User: The target is an SLH domain-containing protein from Cyanophyceae.

Target sequence: MLSLNNFFSVLKKALRDVPTGLRPYIADLAKLGVFQQEQTKNQDNPDTTSILEPQNLVSRRVYARWLVSANNEMFANNSAKHIRLARANEKPIFEDVPKTDPDFAVIQGLAEAGLIASPLSGDVNVVKFRPDDFLTREDLILWKVPLDFRQPLPEATIEKVKAAWDFQDTSKIDPAALRAVLADAENNFSNIRRVFGYTRLFRPDKTVSRAEAAAVLWYFGDQNDGISAQMALQAK

Starting binder: MVEVSEFKDYEDAYRYVLEALEQGDPEQAIRYAVQYLKQASPEDIGKALYLLAVIVFDIDDDQYEQAAELLKRLLS

Predicted starting complex, target first:
């Protein structure tokens, strides 16, 4: 009773803390159903926290959920581009993501696809996913950019990234993320520009809001042959 | 035909909500979402609330008060 009568008020209050330019990305992804998976969990009340709190930080598990959902919704008519959910009987690759975790199929699937670091990608010491940690800016880009290019990313150095972006803090970027950050500069509709605008500070270890994650997930691919959430909605 | 006596399932209601929003008729979208809410089983109430959230994200600030008033009337 109380929550239904106040539902619009609560949500509009939360949106006021979101930069106006990011709000349309949330709207389009919501229309695609990207955030809907959070409502299928076993709860007495609907889980509207992610929907209602777009200004809050996004956890690694929630971004993983949204990344798989957004990719597969964007390419609904192209199963070759889908990220496969892991089967329930797969051996867990991460010590902190057991088969009973509600996000096991998503997180394990990302590792099996090589989209996140794990022993399956040759990172034999990366045995924890850290699902409840907040996502950093460099991981936001690192996990997304391979789905834009769908081919090996070019070699990167701090010098090449500085030349491409003019960041003053390029040396703070984890070496694992440099290739993705560099490759994003070659996309005329880049993730970094779309989400953070024109900036000389990347801030690779800064945590990311849910609204910022939505803005990254709003578009997949190269500027000339990519797909936006709006285009996916039109294709139905 | 904008009148629907009963939605077949959530995906059906979802399509009607999206069509109403595409046509610039958020009040009709709210009526569809509330109709689905009233037919939904307890385990599906979250889906009905998601439809309302989709509508809220899509409307402009100047449409909010009319939408909220309509919702209150439909739930009374």
């Amino acid at each position: 009773m109380l929550s239904l009568n106040n539902f619009f008020s609560v949500l509009k209050k939360a949106l006021r803390d979101v930069p106006t330019g990011l709000r349309p990305y949330i709207a389009d992804l919501a229309k695609l159903g990207v955030f809907q998976q959070e409502q299928t969990k076993n709860q007495d009340n609907p889980d509207t926290t992610s929907i209602l709190e777009p200004q809050n930080l996004v956890s690694r598990r929630v971004y993983a959920r949204w990344l798989v959902s957004a990719n597969n919704e964007m390419f609904a008519n192209n199963s070759a581009k889908h990220i496969r959910l892991a089967r329930a009987n797969e051996k867990p690759i991460f010590e902190d993501v057991p088969k009973t975790d509600p996000d096991f199929a998503v997180i394990q699937g990302l590792a099996e696809a090589g989209l996140i670091a794990s022993p399956l990608s040759g990172d034999v010491n990366v045995v924890k996913f850290r699902p409840d940690d907040f996502l950093t800016r460099e991981d936001l880009i690192l996990w997304k950019v391979p789905l834009d290019f769908r081919q090996p990313l070019p070699e990167a150095t701090i010098e090449k990234v500085k030349a491409a972006w003019d960041f003053q803090d390029t040396s703070k970027i984890d070496p694992a993320a440099l290739r993705a950050v560099l490759a994003d500069a070659e996309n005329n509709f880049s993730n970094i520009r779309r989400v953070f605008g024109y900036t000389r500070l990347f801030r690779p270890d800064k945590t990311v809001s849910r609204a910022e994650a939505a803005a990254v997930l709003w578009y997949f691919g190269d500027q000339n042959d990519g797909i936006s959430a709006q285009m996916a909605l039109q294709a139905k | 035909m904008v009148e629907v006596s009963e939605f077949k399932d959530y995906e059906d209601a979802y399509r009607y909500v999206l069509e109403a929003l595409e046509q610039g008729d958020p009040e009709q979208a709210i009526r569809y979402a509330v109709q689905y809410l009233k037919q939904a089983s307890p385990e599906d109430i979250g889906k009905a609330l998601y439809l309302l959230a989709v509508i809220v994200f899509d409307i402009d600030d100047d449409q909010y008060e009319q939408a909220a008033e309509l919702l209150k009337r439909l739930l009374s």

Model: All structures and binding effects here are computed estimates that only experiments could confirm.

User: In round one, how would the binder substitutions Tyr10→Phe and Glu22→Asp change the interaction? Tyr10 hydrogen-bonds to target Gln36; Glu22 has no steady contact.

Model: They likely wouldn't change it. Phe10 still rests against Gln36 and Asp22 makes no lasting contact, so the hydrogen bond seems dispensable. Neither is kept.

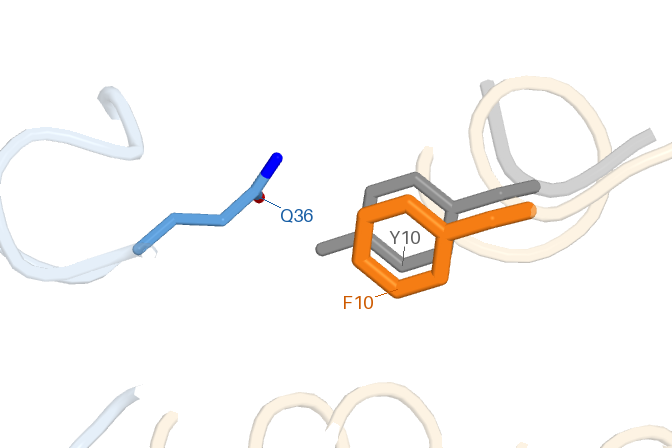
Tyr10→Phe beside target Gln36, with the old side chain gray, the new one orange and target residues blue. Throughout, dashed lines are the polar contacts of just the one model drawn; some don't hold up in repeat predictions, and the text doesn't count them.

User: Do Leu49→Asp and Leu71→Ile make the binder less effective? Leu49 grazes target Leu4, Phe7 and Thr48; Leu71 contacts target Phe8.

Model: Yes, predicted binding weakens. Ile71 touches Leu4 and Phe8, but the binder shifts and loses other hydrophobic contacts. Aspartate may suit this oily surface poorly, though either substitution could be responsible.

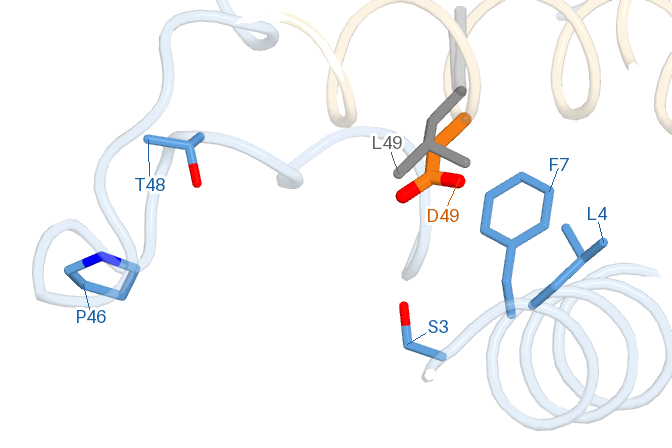
Leu49→Asp near target Leu4, Phe7 and Thr48.

User: Characterise the effect of Leu75→Val. This fourth-helix leucine meets target Leu4.

Model: Neutral: predicted binding is essentially unaltered. Valine still reaches Leu4, so a smaller hydrophobic group apparently suffices. The starting design stays.

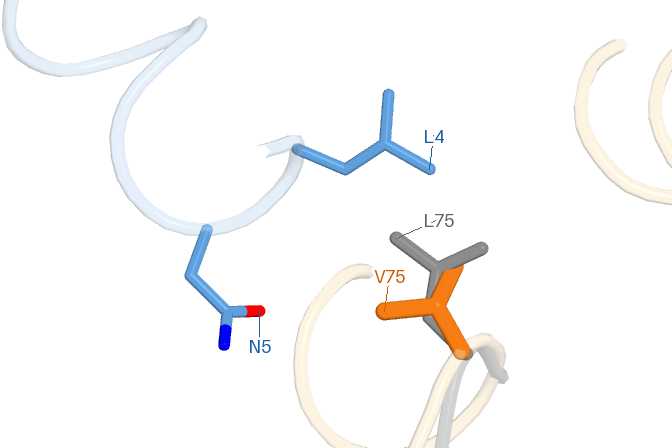
Leu75→Val beside target Leu4 and Asn5.

User: Does Phe57→Glu leave affinity intact? This third-helix ring sits among target Leu11, Leu15, Ile26, Ala27, Ala30 and Ile51.

Model: No, predicted affinity drops sharply, and no reliable binding arrangement emerges. Burying a charge in that hydrophobic pocket is probably too costly.

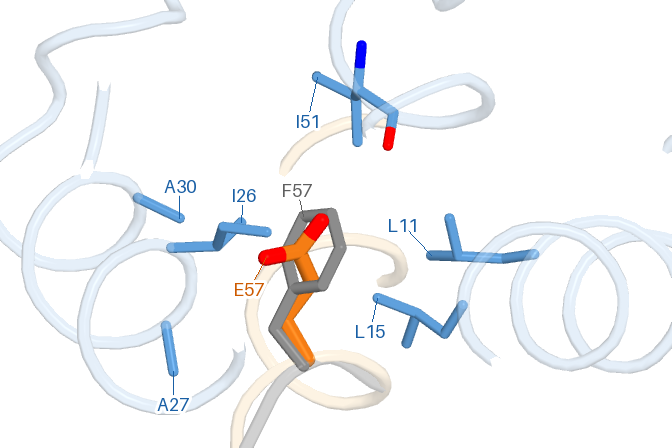
Phe57→Glu overlaid on the earlier pose, near target Leu11, Leu15 and Ile26.

User: Would Leu18→Val help or hurt? This first-helix residue leans on target Lys31.

Model: It is predicted to help, and enters the working design. Val18 keeps that contact, while binder Leu21 and Glu22 now reach Lys31 too, Glu22 through a salt bridge. The shorter side chain may let the helix settle closer.

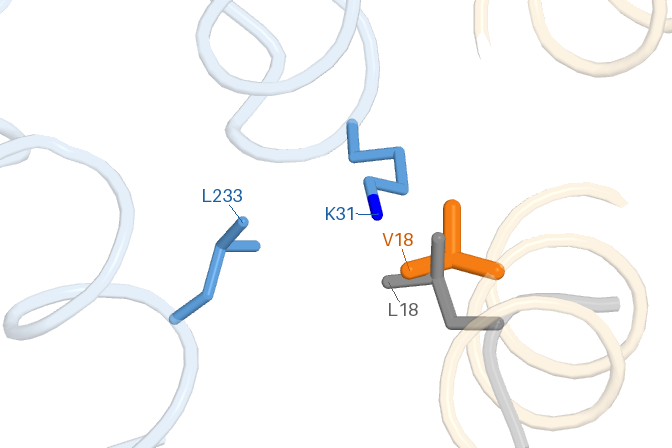
Leu18→Val near target Lys31 and Leu233.

User: How would Phe57→Leu, in the hydrophobic pocket, change the interaction?

Model: It would weaken it, by prediction. Leucine reaches target Leu15, Ile26 and Ala27 but misses Leu11, Ala30 and Ile51, suggesting it underfills the pocket.

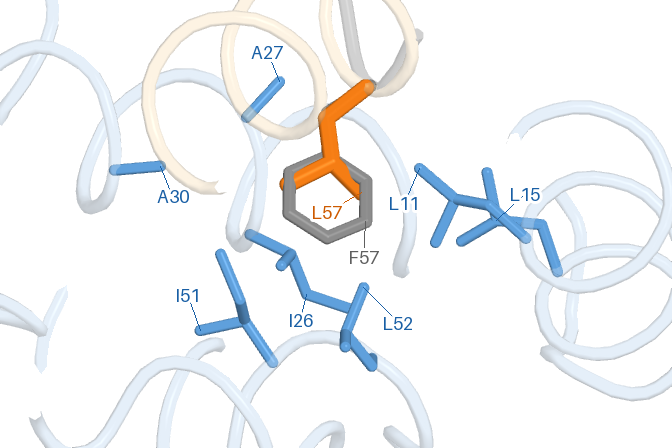
Phe57→Leu among target Leu11, Leu15, Ile26 and Ala27.

User: Does Phe57→Thr, in the same pocket, make the binder less effective?

Model: Yes, it is modelled as less effective. Threonine retains only target Leu15 and Ala27, and is probably too small and polar to replace the ring.

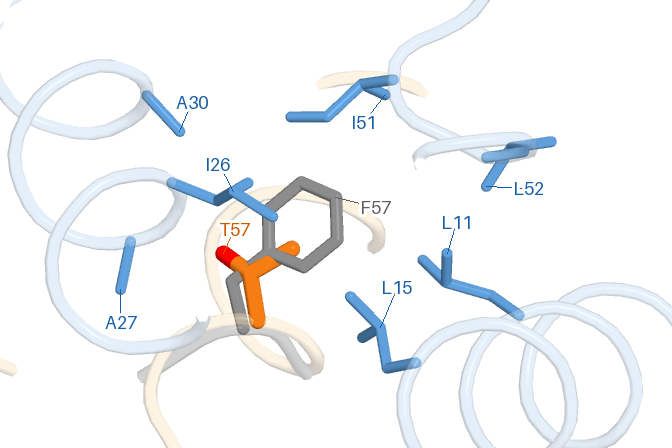
Phe57→Thr among target Leu15, Ile26 and Ala27.

User: Characterise Glu22→Gln together with Asp58→Phe. Both acids form salt bridges with target Lys31.

Model: Very unfavourable: predicted binding suffers badly, and the binder cannot be placed with confidence. Removing both charge partners of Lys31 is a plausible cause, though the bulky new ring could also interfere.

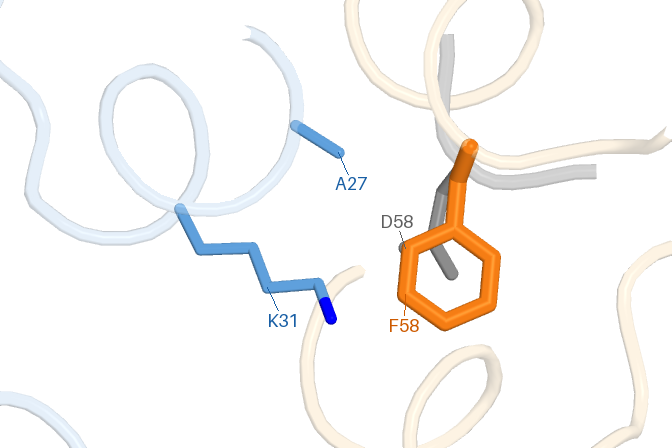
Asp58→Phe near target Ala27 and Lys31.

User: Do Leu52→Tyr and Leu75→Phe leave affinity intact? Binder Leu52 contacts target Phe7 and Phe8, and Leu75 contacts target Leu4.

Model: No, computed affinity drops. Tyr52 trades Phe7 for Leu4, while Phe75 adds target Met1. The rings may fit less snugly, but their separate effects are unknown.

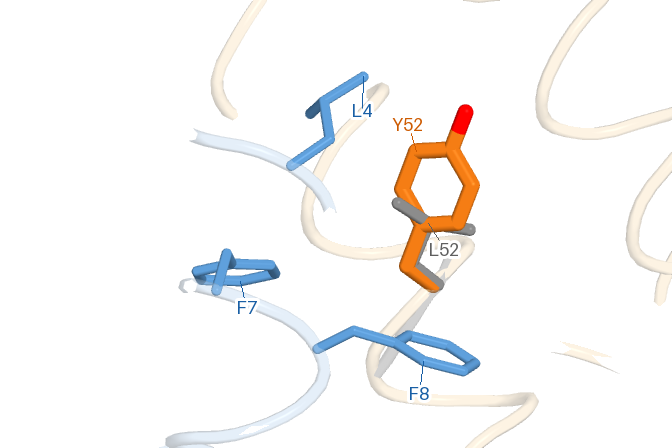
Leu52→Tyr beside target Leu4, Phe7 and Phe8.

User: Would Phe57→Lys help or hurt in the pocket around target Leu11 and Ile26?

Model: It is expected to hurt severely, leaving no dependable model of the complex. With the glutamate result, this suggests the pocket rejects either charge.

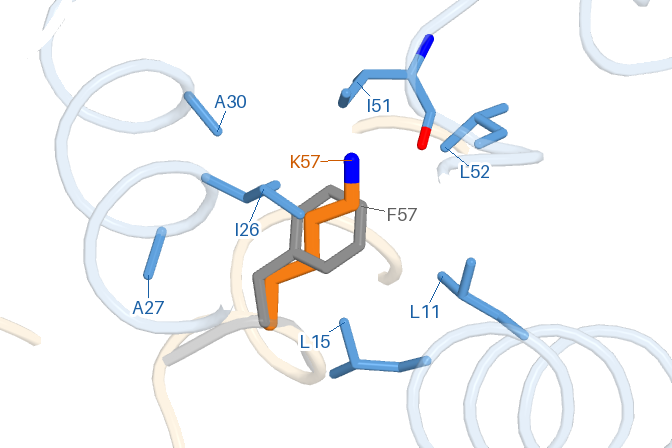
Phe57→Lys overlaid on the earlier pose, near target Leu11, Leu15 and Ile26.

User: How would Asp44→Pro change the interaction? This binder loop residue has no lasting target contact.

Model: It would weaken it greatly, the predictions say. Pro44 makes no steady contact either, so local contacts don't explain this. Elsewhere, binder Leu21 and Glu22 stop resting on target Lys31; proline's rigid backbone may disturb how the helices sit.

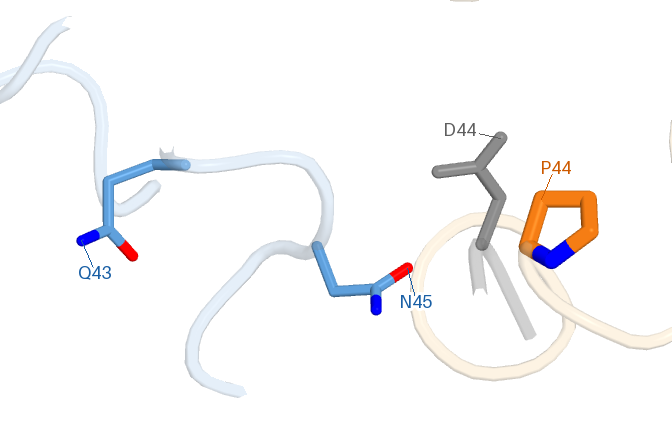
Asp44→Pro near target Gln43 and Asn45.

User: Do Gly46→Arg and Val56→Leu, both in the third helix, make the binder less effective? Gly46 has no steady contact; Val56 touches target Phe8, Leu11 and Lys12.

Model: No, it is predicted to be more effective, and both join the working design. Leu56 keeps the same partners, while Arg46 only brushes target Asp44. Leucine may fill the space better, and replacing glycine may steady the helix, but neither can be credited alone.

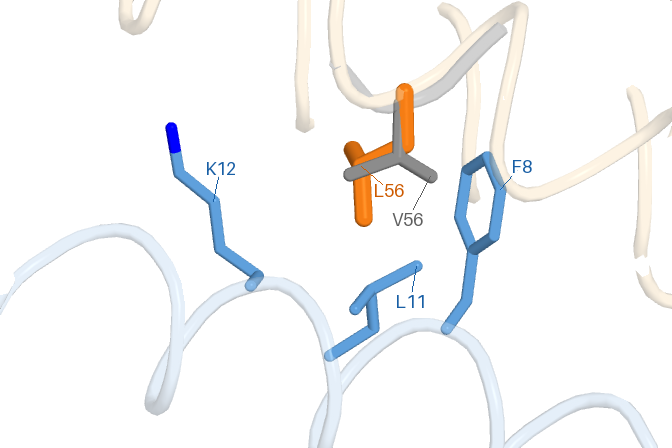
Val56→Leu against target Phe8, Leu11 and Lys12.

User: Characterise Phe57→Leu in this updated design, where the ring still occupies its pocket.

Model: Strongly unfavourable: predicted binding suffers greatly. Leu57 touches target Leu15, Ile26, Ala27 and Ile51 but again misses Leu11 and Ala30. The larger neighbour at position 56 apparently cannot compensate.

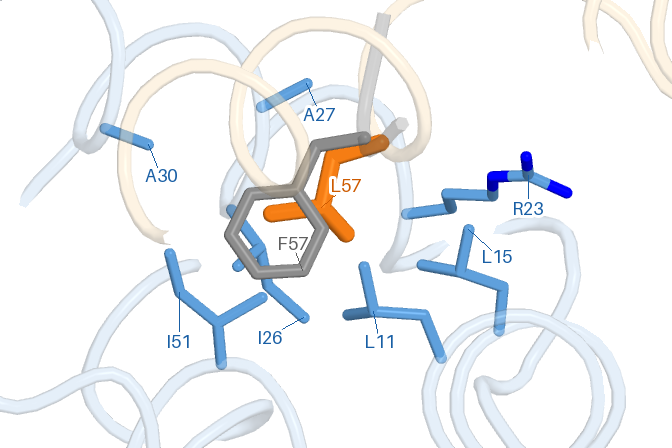
Phe57→Leu among target Leu11, Leu15, Ile26 and Ile51.

User: Do Leu52→Asn and Ala67→Met leave affinity intact? Binder Leu52 lies against target Phe7 and Phe8, and Ala67 skims Phe8.

Model: No, expected affinity falls steeply, with no trustworthy bound structure. Polar asparagine probably suits those rings poorly, and methionine could crowd Phe8; either might be responsible.

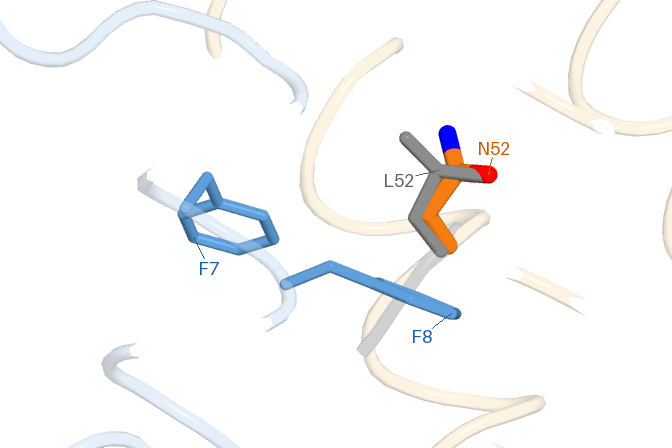
Leu52→Asn overlaid on the earlier pose, beside target Phe7 and Phe8.

User: Would Leu37→Ala and Tyr50→Phe help or hurt? Leu37, in the second helix, contacts target Leu4; Tyr50, in the third, contacts target Phe35 and Gln36.

Model: They are predicted to help, and both enter the working design. Ala37 scarcely reaches Leu4, while Phe50 meets target Phe35 and Leu52. Binder Leu52 gains Leu4, and binder Ala67 and Ala68 settle on target Phe8. Better hydrophobic fit may outweigh the hydrogen bonds lost elsewhere, though each substitution's share is unclear.

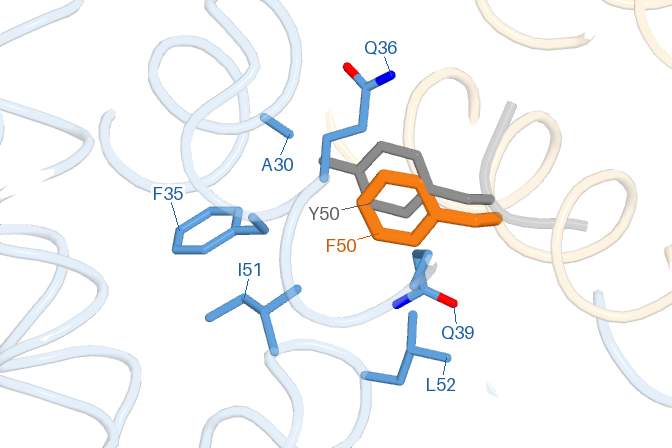
Tyr50→Phe near target Phe35, Gln36 and Leu52.

User: How would Ala53→Leu change the interaction? This third-helix alanine rests on target Phe7.

Model: It would weaken it considerably in the model. Leu53 instead meets target Leu11, Ala14 and Leu52, the binder shifts, and its Glu22 loses the salt bridge to target Lys31. There seems to be too little room for leucine.

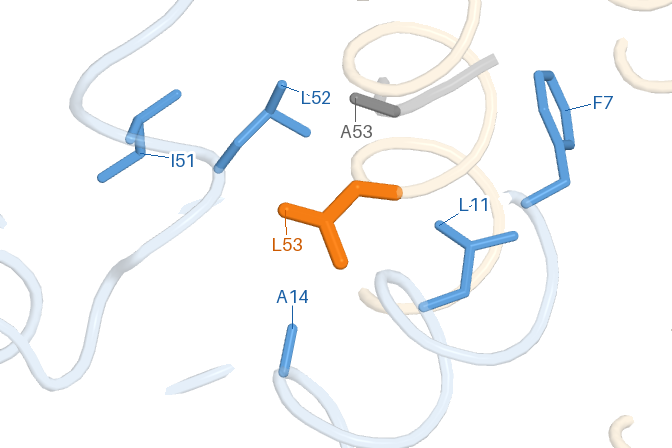
Ala53→Leu near target Phe7, Leu11, Ala14 and Leu52.

User: Does Ala53→Leu combined with Tyr10→Phe make the binder less effective? The original residues touch target Phe7 and Gln36, respectively.

Model: Yes, far less effective by prediction. The binder shifts again, with Phe10 on target Gln39 and Leu53 on target Leu11 and Leu52. Leu53 is the likely cause, since it does similar damage alone.

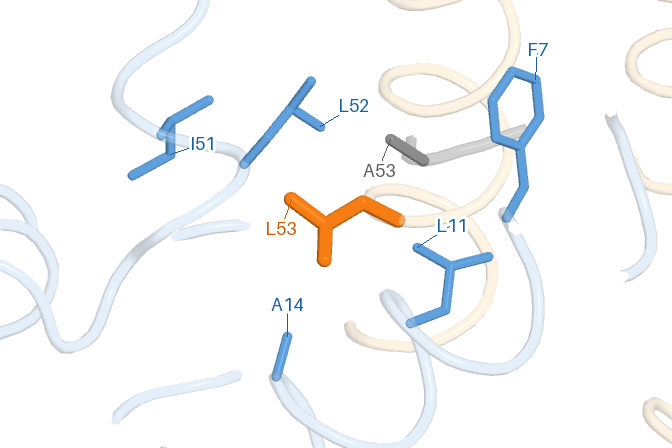
Ala53→Leu near target Phe7, Leu11 and Leu52, in the variant also carrying Tyr10→Phe.

User: Which design is best overall?

Model: The working design carrying Leu18→Val, Leu37→Ala, Gly46→Arg, Tyr50→Phe and Val56→Leu. It is predicted to bind far better than the start, with a confidently modelled interface.

Final sequence: MVEVSEFKDYEDAYRYVVEALEQGDPEQAIRYAVQYAKQASPEDIRKALFLLAVILFDIDDDQYEQAAELLKRLLS

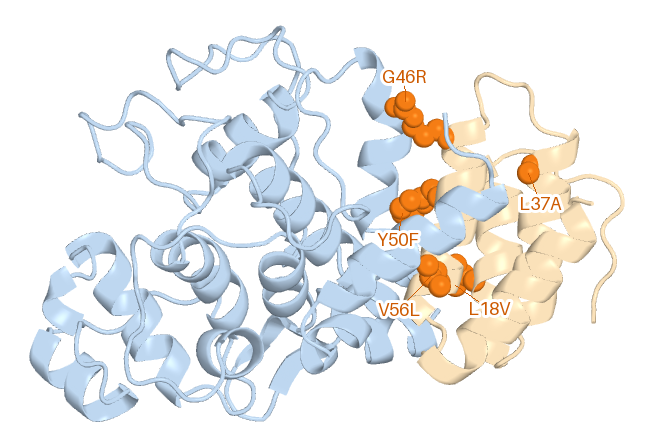
The final complex, with the target pale blue, the binder pale orange and the changed side chains as orange spheres.

User: What does this target want from a binder?

Model: The predictions favour a closely fitted hydrophobic centre. Phenylalanine at binder position 57 fills the pocket around target Leu11, Leu15 and Ile26, and outperforms every smaller or charged replacement tried. Binder leucines at 49, 52, 56 and 71 cover the patch around target Leu4, Phe7 and Phe8, with leucine or valine serving at 75. Position 53 favours a small residue such as alanine. Phe50 against target Phe35 also features in the best design, though it arrived with Ala37.

At the edges, the predictions favour compact Val18 and acidic Glu22 and Asp58 around target Lys31, while binder Asp61 pairs with target Lys12 and Arg23. The hydrogen bond from binder Tyr10 appears optional.

They argue against charge in the pocket, bulk at 53 and proline at 44. Less certainly, because these came in paired substitutions, they discourage polar residues at 49 or 52, rings at 52 and 75 together, and removing both acids beside target Lys31.